Edits to a nanobody against an encapsulin shell protein

An arginine on a helix of the type 1 encapsulin shell protein from Actinomycetes marks the site studied here, with a phenylalanine and several acidic residues in the surrounding surface. The binder is a nanobody of 117 residues.

Target sequence: MNNLHRELAPISQEAWTQIDAEARDTFSLRAAGRRVVDVPDADGPTLGSISLGHLGPTSETDGVQSRLHRVQPLVRVRVPFTVSRADIDDAERGALDLTWDEVDDAVTKLVDTEDTAILHGWDEAGITGLTEASVHQPVQMPAELEQIDDAVAGACNVLRLADVEGPYDLVLPQQLYTQVAETTDHGVPVIDHLTQLLSGGEVLWAPAARCALVVSQRGGDACLYLGRDVSIGYLDHDAQTVTLYLEESFTFRVHQADAAVALV

Starting binder sequence: QLQLVESGGGLVQAGGSMRLSCAASGFISKYVMGWHRQAPGKQRELVAKIDLIFTDYDDSVKGRFTISRDNTKNTVYLQMNSLKVEDTAVYYCAASRNSKGDHWDYWGQGTQVTVSS

This is the structural model for those sequences.
Amino acid sequence: MNNLHRELAPISQEAWTQIDAEARDTFSLRAAGRRVVDVPDADGPTLGSISLGHLGPTSETDGVQSRLHRVQPLVRVRVPFTVSRADIDDAERGALDLTWDEVDDAVTKLVDTEDTAILHGWDEAGITGLTEASVHQPVQMPAELEQIDDAVAGACNVLRLADVEGPYDLVLPQQLYTQVAETTDHGVPVIDHLTQLLSGGEVLWAPAARCALVVSQRGGDACLYLGRDVSIGYLDHDAQTVTLYLEESFTFRVHQADAAVALV
Amino acid sequence: QLQLVESGGGLVQAGGSMRLSCAASGFISKYVMGWHRQAPGKQRELVAKIDLIFTDYDDSVKGRFTISRDNTKNTVYLQMNSLKVEDTAVYYCAASRNSKGDHWDYWGQGTQVTVSS
Repeated sequence: MNNLHRELAPISQEAWTQIDAEARDTFSLRAAGRRVVDVPDADGPTLGSISLGHLGPTSETDGVQSRLHRVQPLVRVRVPFTVSRADIDDAERGALDLTWDEVDDAVTKLVDTEDTAILHGWDEAGITGLTEASVHQPVQMPAELEQIDDAVAGACNVLRLADVEGPYDLVLPQQLYTQVAETTDHGVPVIDHLTQLLSGGEVLWAPAARCALVVSQRGGDACLYLGRDVSIGYLDHDAQTVTLYLEESFTFRVHQADAAVALV
Repeated sequence: QLQLVESGGGLVQAGGSMRLSCAASGFISKYVMGWHRQAPGKQRELVAKIDLIFTDYDDSVKGRFTISRDNTKNTVYLQMNSLKVEDTAVYYCAASRNSKGDHWDYWGQGTQVTVSS
């Protein structure tokens, strides 16, 4: 299915190459949720829902029994943005110093939307996030950075005592990530101390995160289901700009509610 | 600790096709996955990588090789078409947690690909 209509855009091949590369780089740098959950291959742009494997309640009319299959719809996310025709022309002339800020801003909105859905949920889309689904009481995040090791060790122990094996990843909001990366304790960065507690996992920067989270990397616990994976399409243009959009369709499901614990 | 096992190598005529597989012991969707090759007397070089929504290829293989993965089978593939004698090498599967893909944490043992004229 080709409904992106990229061939209709007044955009040179060189400009498309730069725009696509900018979007990929920004997405890869900023995405966090996809690094801590399972991501099956995208099914394509026609996928409307995933099957949950359950039937709903029985209804009966005139001796005919019926039960709806329970499904979870995908949400289609679209972020429109503009690029200037001057920048497109400059790229075609061979400019390599274009910043493509409008692409970066649009990708940031898309990634933050997806990561918020994975980490914290999205009620209107019918998505329950990792923190919402967790059966564990949140661990207290200390006010003092010097005590964060104890909190993270405690969070890992909550999972371990529940037979949720490692390795574990620690997902950190922007401000806390910066603090642990920049602070040292006896000449060793705090982030390195935290990494040792994770049984082979990593400390991850998650700009969309609202709280810290420890997540098992054992696999099978949560899945991001993709219809159309992130793509750039064409809408229209005028004499000064071309209007494009980023699009994906997805839903997210936690299969094992014991896999993650928040620190709040 | 992720373990990687390559298969599918062997002897093939120039112009032919071959598909390499890399079975992983754990979930691969979170890693940058890559195929490297080392020809006799040469340094190991990255041939293709896949990270999240992106693939990237060395210029010498663009249009001929395709990296793909099946996250449900924890398997990465390299489809090699229009093979040339200079594609003869040991091919290694590798994985990285680093999104830049400039350092590789896990390696397979390698599988030999030999392209005959």

All structures and binding outcomes here are computed, and none has been measured. Numbering runs sequentially along each chain and follows no antibody convention.

The arginine, target R35, initially forms a salt bridge with binder D51 and lies against binder K30 and L52. Among the binder's loops, CDR1 reaches target D38 and Q217, CDR2 covers target F27, and CDR3 meets target E202. Each mutant is made from and compared with the baseline, the best design up to that point.

F54D puts aspartate in place of a CDR2 phenylalanine that rests on target R24 and F27. Predicted affinity is sharply down, and the edit is dropped. The mutant has no reliable modelled pose, but a small charged group is probably a poor substitute for a ring against these side chains, even with an arginine nearby.

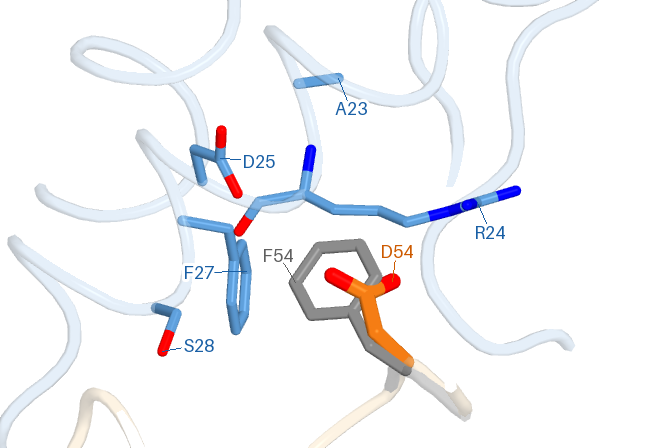
F54D laid onto the earlier pose, with the old side chain gray, the new one orange and target residues, including R24 and F27, blue. Each close-up shows one of several predicted models, with close polar atoms joined by dashes; a bond that most other predictions lack is treated as absent in the text.

R97H changes the CDR3 arginine that lies against target E202 and forms a salt bridge with it. Predicted binding with R97H worsens, so the baseline stands. The new contacts are uncertain. Histidine is shorter and mostly neutral, which likely suits the acidic partner less well.

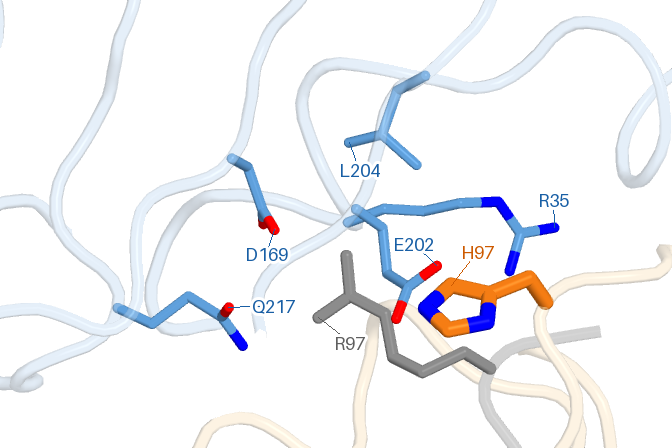
R97H with target R35, D169 and E202.

G101R adds a long, charged side chain at a CDR3 glycine with no stable target contact. The G101R variant gains predicted affinity and becomes the baseline. Binder R101 makes no lasting contact either, while binder R97 gains a hydrogen bond to the backbone of target R35 and loses its salt bridge to target E202. The effect may be indirect, through loop shape or overall charge, but the contacts do not settle this.

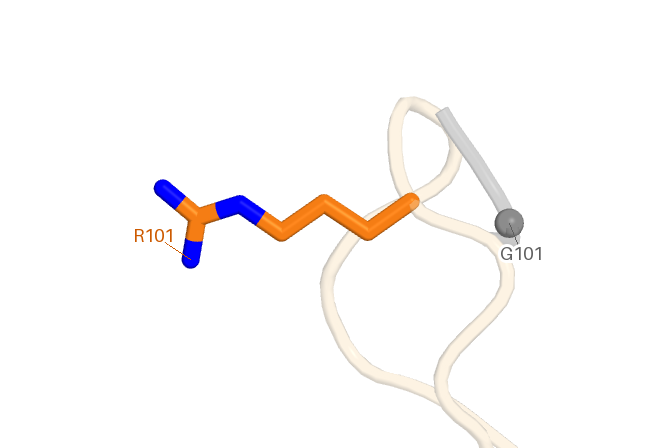
G101R, with the old binder laid onto the new pose and no target residue close enough to draw.

R97W substitutes tryptophan for the binder arginine, which now bonds to the backbone of target R35, pairs with target D169 and touches target E202. Computed affinity for this mutant falls steeply, and arginine stays. No dependable pose emerges. A bulky, neutral ring presumably cannot reproduce that combination of charge pairing and hydrogen bonding.

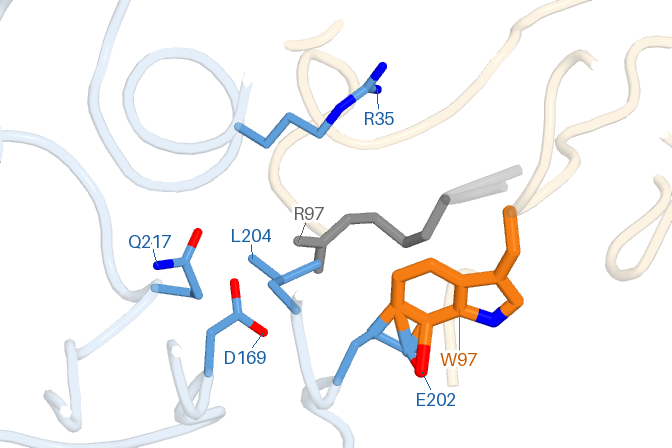
R97W beside target R35, D169 and E202.

R97Q places glutamine at the same position, where arginine meets target R35, D169 and E202. Modelled binding worsens greatly, and the edit is discarded. This mutant also cannot be placed with confidence. Glutamine is flexible and can donate hydrogen bonds, so the result suggests that polarity is insufficient without arginine's charge and reach.

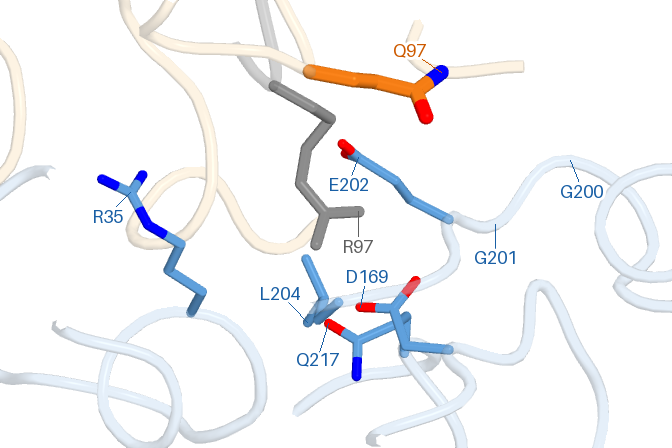
R97Q with target R35, D169, G200 and E202.

D51F exchanges the CDR2 aspartate that pairs with target R35 for phenylalanine. The variant loses predicted affinity and is not kept. The new ring lies against target R24, F27 and S28, and the binder shifts. Binder S99 gains a hydrogen bond to target S28, while binder S29 and R97 lose theirs to the target backbone. The added packing apparently does not repay the loss of these bonds and the R35 salt bridge.

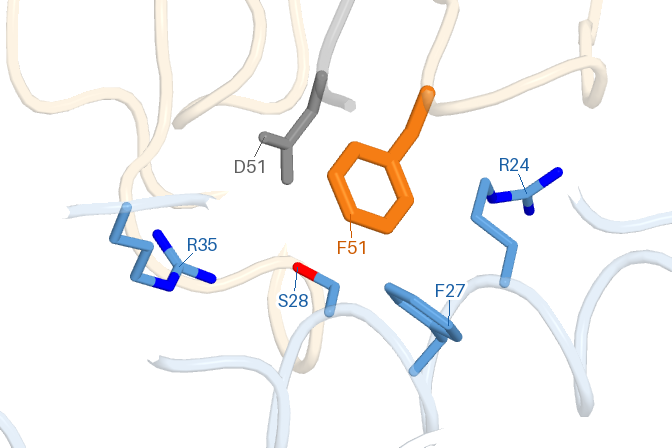
D51F among target R24, F27, S28 and R35.

S29Y enlarges a CDR1 serine that touches target V39 and hydrogen-bonds to its backbone. Expected affinity is down by a wide margin, leaving the baseline unchanged. The pose is unresolved, but a plausible reason is that tyrosine cannot place its hydroxyl where serine does, close against the target's main chain.

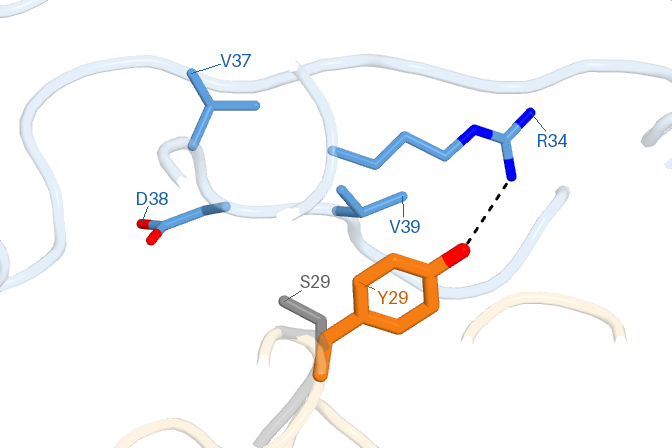
S29Y near target V37, D38 and V39.

F27R replaces the binder's CDR1 phenylalanine, which lies over target D38, G219 and G220. Predicted binding holds at about the same level, and the edit is not carried forward. The arginine pairs with target D38, touches target V37, and hydrogen-bonds to target Q217 and the backbone of target V36. Elsewhere, salt bridges change partners and binder S29 and R97 lose their bonds to the target backbone, so gains and losses may cancel.

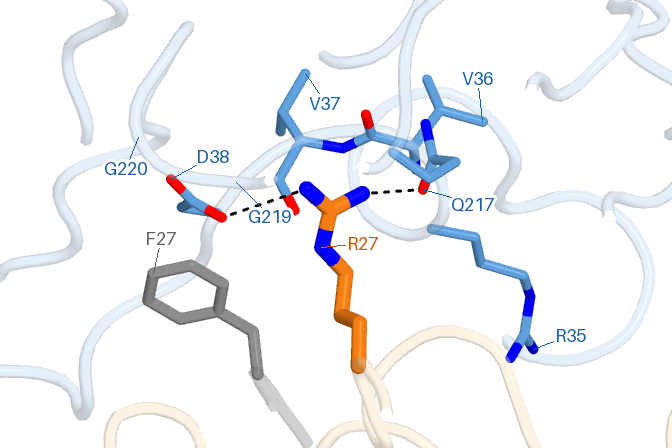
Binder F27R with target V36, V37, D38 and Q217.

K30R keeps the positive charge of a CDR1 lysine that rests against target R35 and Q217. The K30R variant gains substantially in predicted affinity and becomes the baseline, retaining G101R. Binder R30 still lies against target R35 and now forms a salt bridge with target D38. Binder D51, F54 and T72 also gain contacts with target S28, D25 and D41, respectively. Arginine's longer reach and broad charged tip likely let it engage an acid that lysine did not.

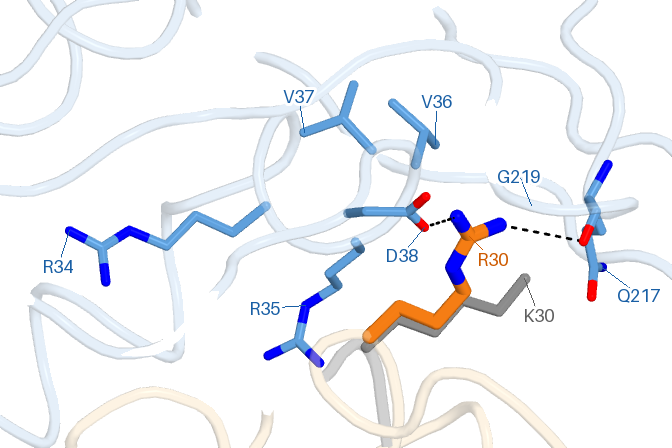
K30R beside target R35, D38 and Q217.

I53T puts threonine in place of a CDR2 isoleucine that contacts target R24, F27 and V230 and bonds through its backbone to target S28. Modelled affinity is down for this mutant, and isoleucine is retained. Threonine touches only target D229, and neighbouring binder residues lose contacts with target S28. A smaller, more polar side chain probably covers this partly nonpolar patch less well.

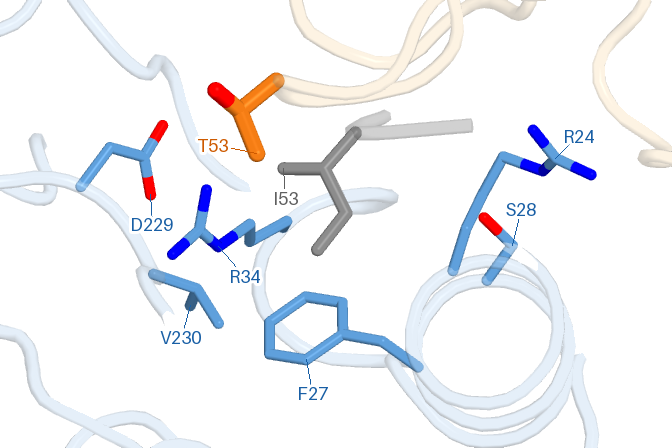
I53T among target R24, F27, D229 and V230.

F54H alters the binder ring that now lies against target R24 and D25, at a residue whose backbone bonds to target S28. Computed binding worsens markedly, and the edit is rejected. Histidine keeps the R24 contact and hydrogen-bonds to target D25, but binder R30 and R97 both lose contacts with target R35. Together with F54D, this suggests that the position needs a nonpolar ring more than an added polar interaction.

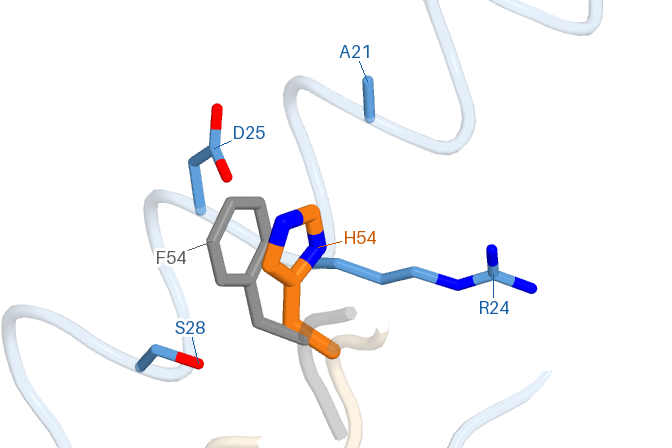
F54H with target R24, D25 and S28.

L52F enlarges the CDR2 leucine that sits against target S28, R34 and R35. The variant gains predicted affinity, and L52F joins K30R and G101R in the baseline. The ring spans target F27, A31, R34 and R35. Binder R30 gains a backbone hydrogen bond to target R35, while binder I53 trades target R24 and F27 for D229. A broad, flat side chain likely fits better between the target's phenylalanine and the nonpolar stems of its arginines.

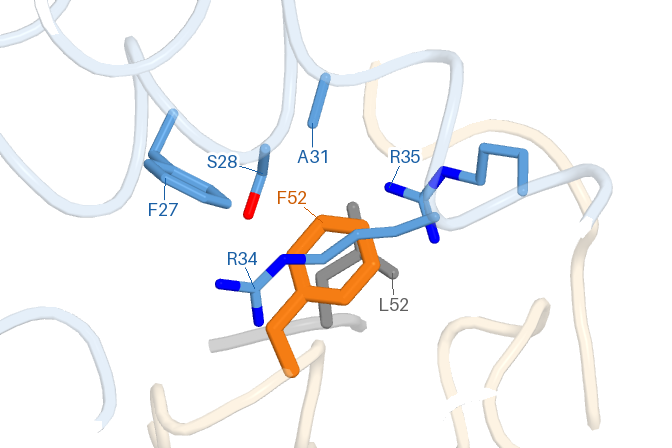
L52F among target F27, A31, R34 and R35.

K100P introduces proline at a CDR3 lysine that touches target L29. Predicted affinity is essentially flat, and the baseline keeps lysine. Proline makes no persistent contact, and binder S99 loses its packing and hydrogen bond with target S28. These contacts may contribute little, or a stiffer loop may offset their loss.

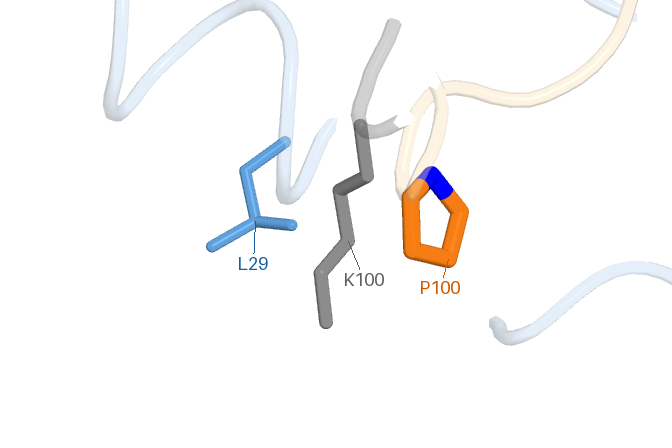
K100P beside target L29.

W104Y swaps one aromatic residue for another at a CDR3 position without stable target contact. Binding with W104Y is expected to stay about the same, and the edit is not adopted. Tyrosine likewise finds no steady partner, consistent with a position that contributes little directly to the interface.

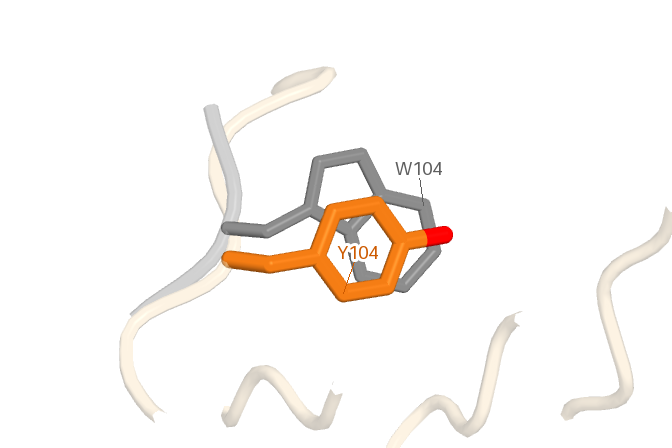
W104Y, with no target residue near enough to be shown.

R97Y places tyrosine where the binder's arginine bonds to the backbone of target R35, pairs with target D169 and leans on target E202. This variant loses computed affinity and is set aside. Tyrosine keeps the E202 contact and hydrogen-bonds to the backbone of target G200, while binder R30 switches its salt bridge from target D38 to D169. As with the other replacements of R97, removing a positive charge from an acidic area is the likely cost.

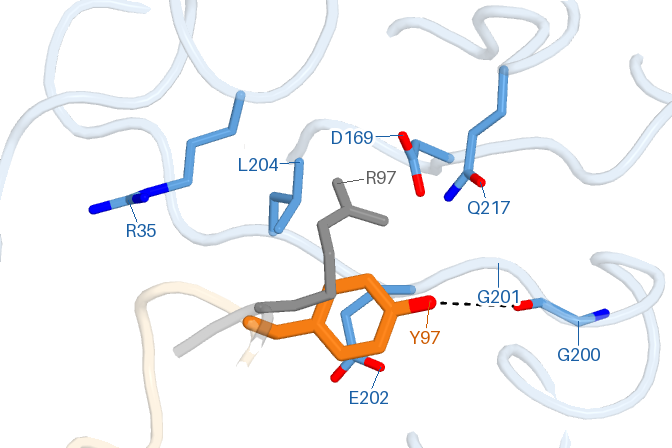
R97Y with target R35, D169, G200 and E202.

S29V puts valine at the binder serine that contacts target V39 and bonds to its backbone. Predicted affinity drops heavily, and serine stays. No trustworthy pose is available. Since valine is much smaller than tyrosine yet also fares badly, the position probably depends on a compact side chain carrying a hydroxyl.

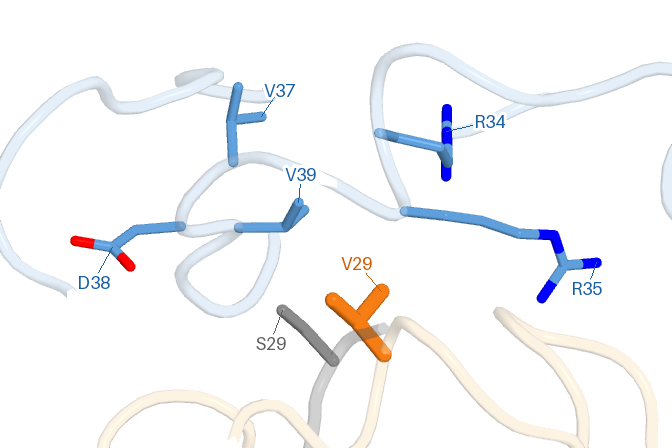
S29V near target R35, D38 and V39.

The best design overall carries K30R, L52F and G101R. Its predicted binding is far better than that of the starting nanobody, and its interface is modelled with confidence.

Final binder sequence: QLQLVESGGGLVQAGGSMRLSCAASGFISRYVMGWHRQAPGKQRELVAKIDFIFTDYDDSVKGRFTISRDNTKNTVYLQMNSLKVEDTAVYYCAASRNSKRDHWDYWGQGTQVTVSS

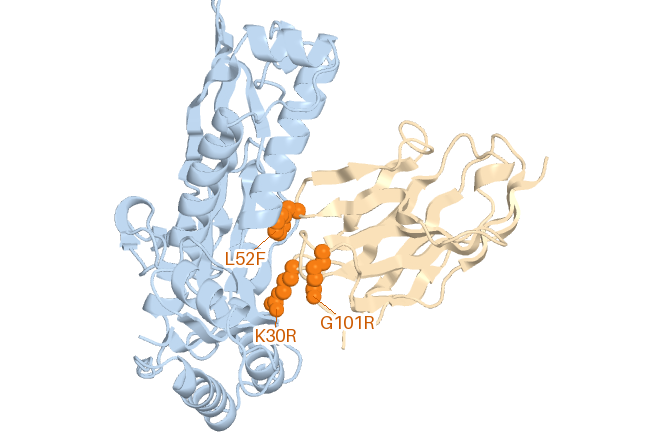
The final complex, with the target pale blue, the binder pale orange and the side chains of K30R, L52F and G101R as orange spheres.

The predictions favor a binder that surrounds target R35 and pairs with the acids nearby. On the binder, this means arginine at 30 for target D38, aspartate at 51 for R35 itself, and arginine at 97 for target D169 and the R35 backbone. They also favor a nonpolar CDR2 stretch, with phenylalanine at 52, isoleucine at 53 and phenylalanine at 54, around target F27, and a small serine at binder position 29 against the backbone of target V39. Arginine at binder position 101 helps in the model without a direct contact to explain it.

Binder positions 27, 100 and 104 each tolerate the one replacement tried, with no clear predicted gain. The predictions argue against neutral replacements at 97, polar side chains at 53 or 54, and larger or nonpolar ones at 29. Added aromatic bulk is favored at 52, where it extends existing packing, but disfavored at 51, where it displaces a salt bridge to the target's central arginine.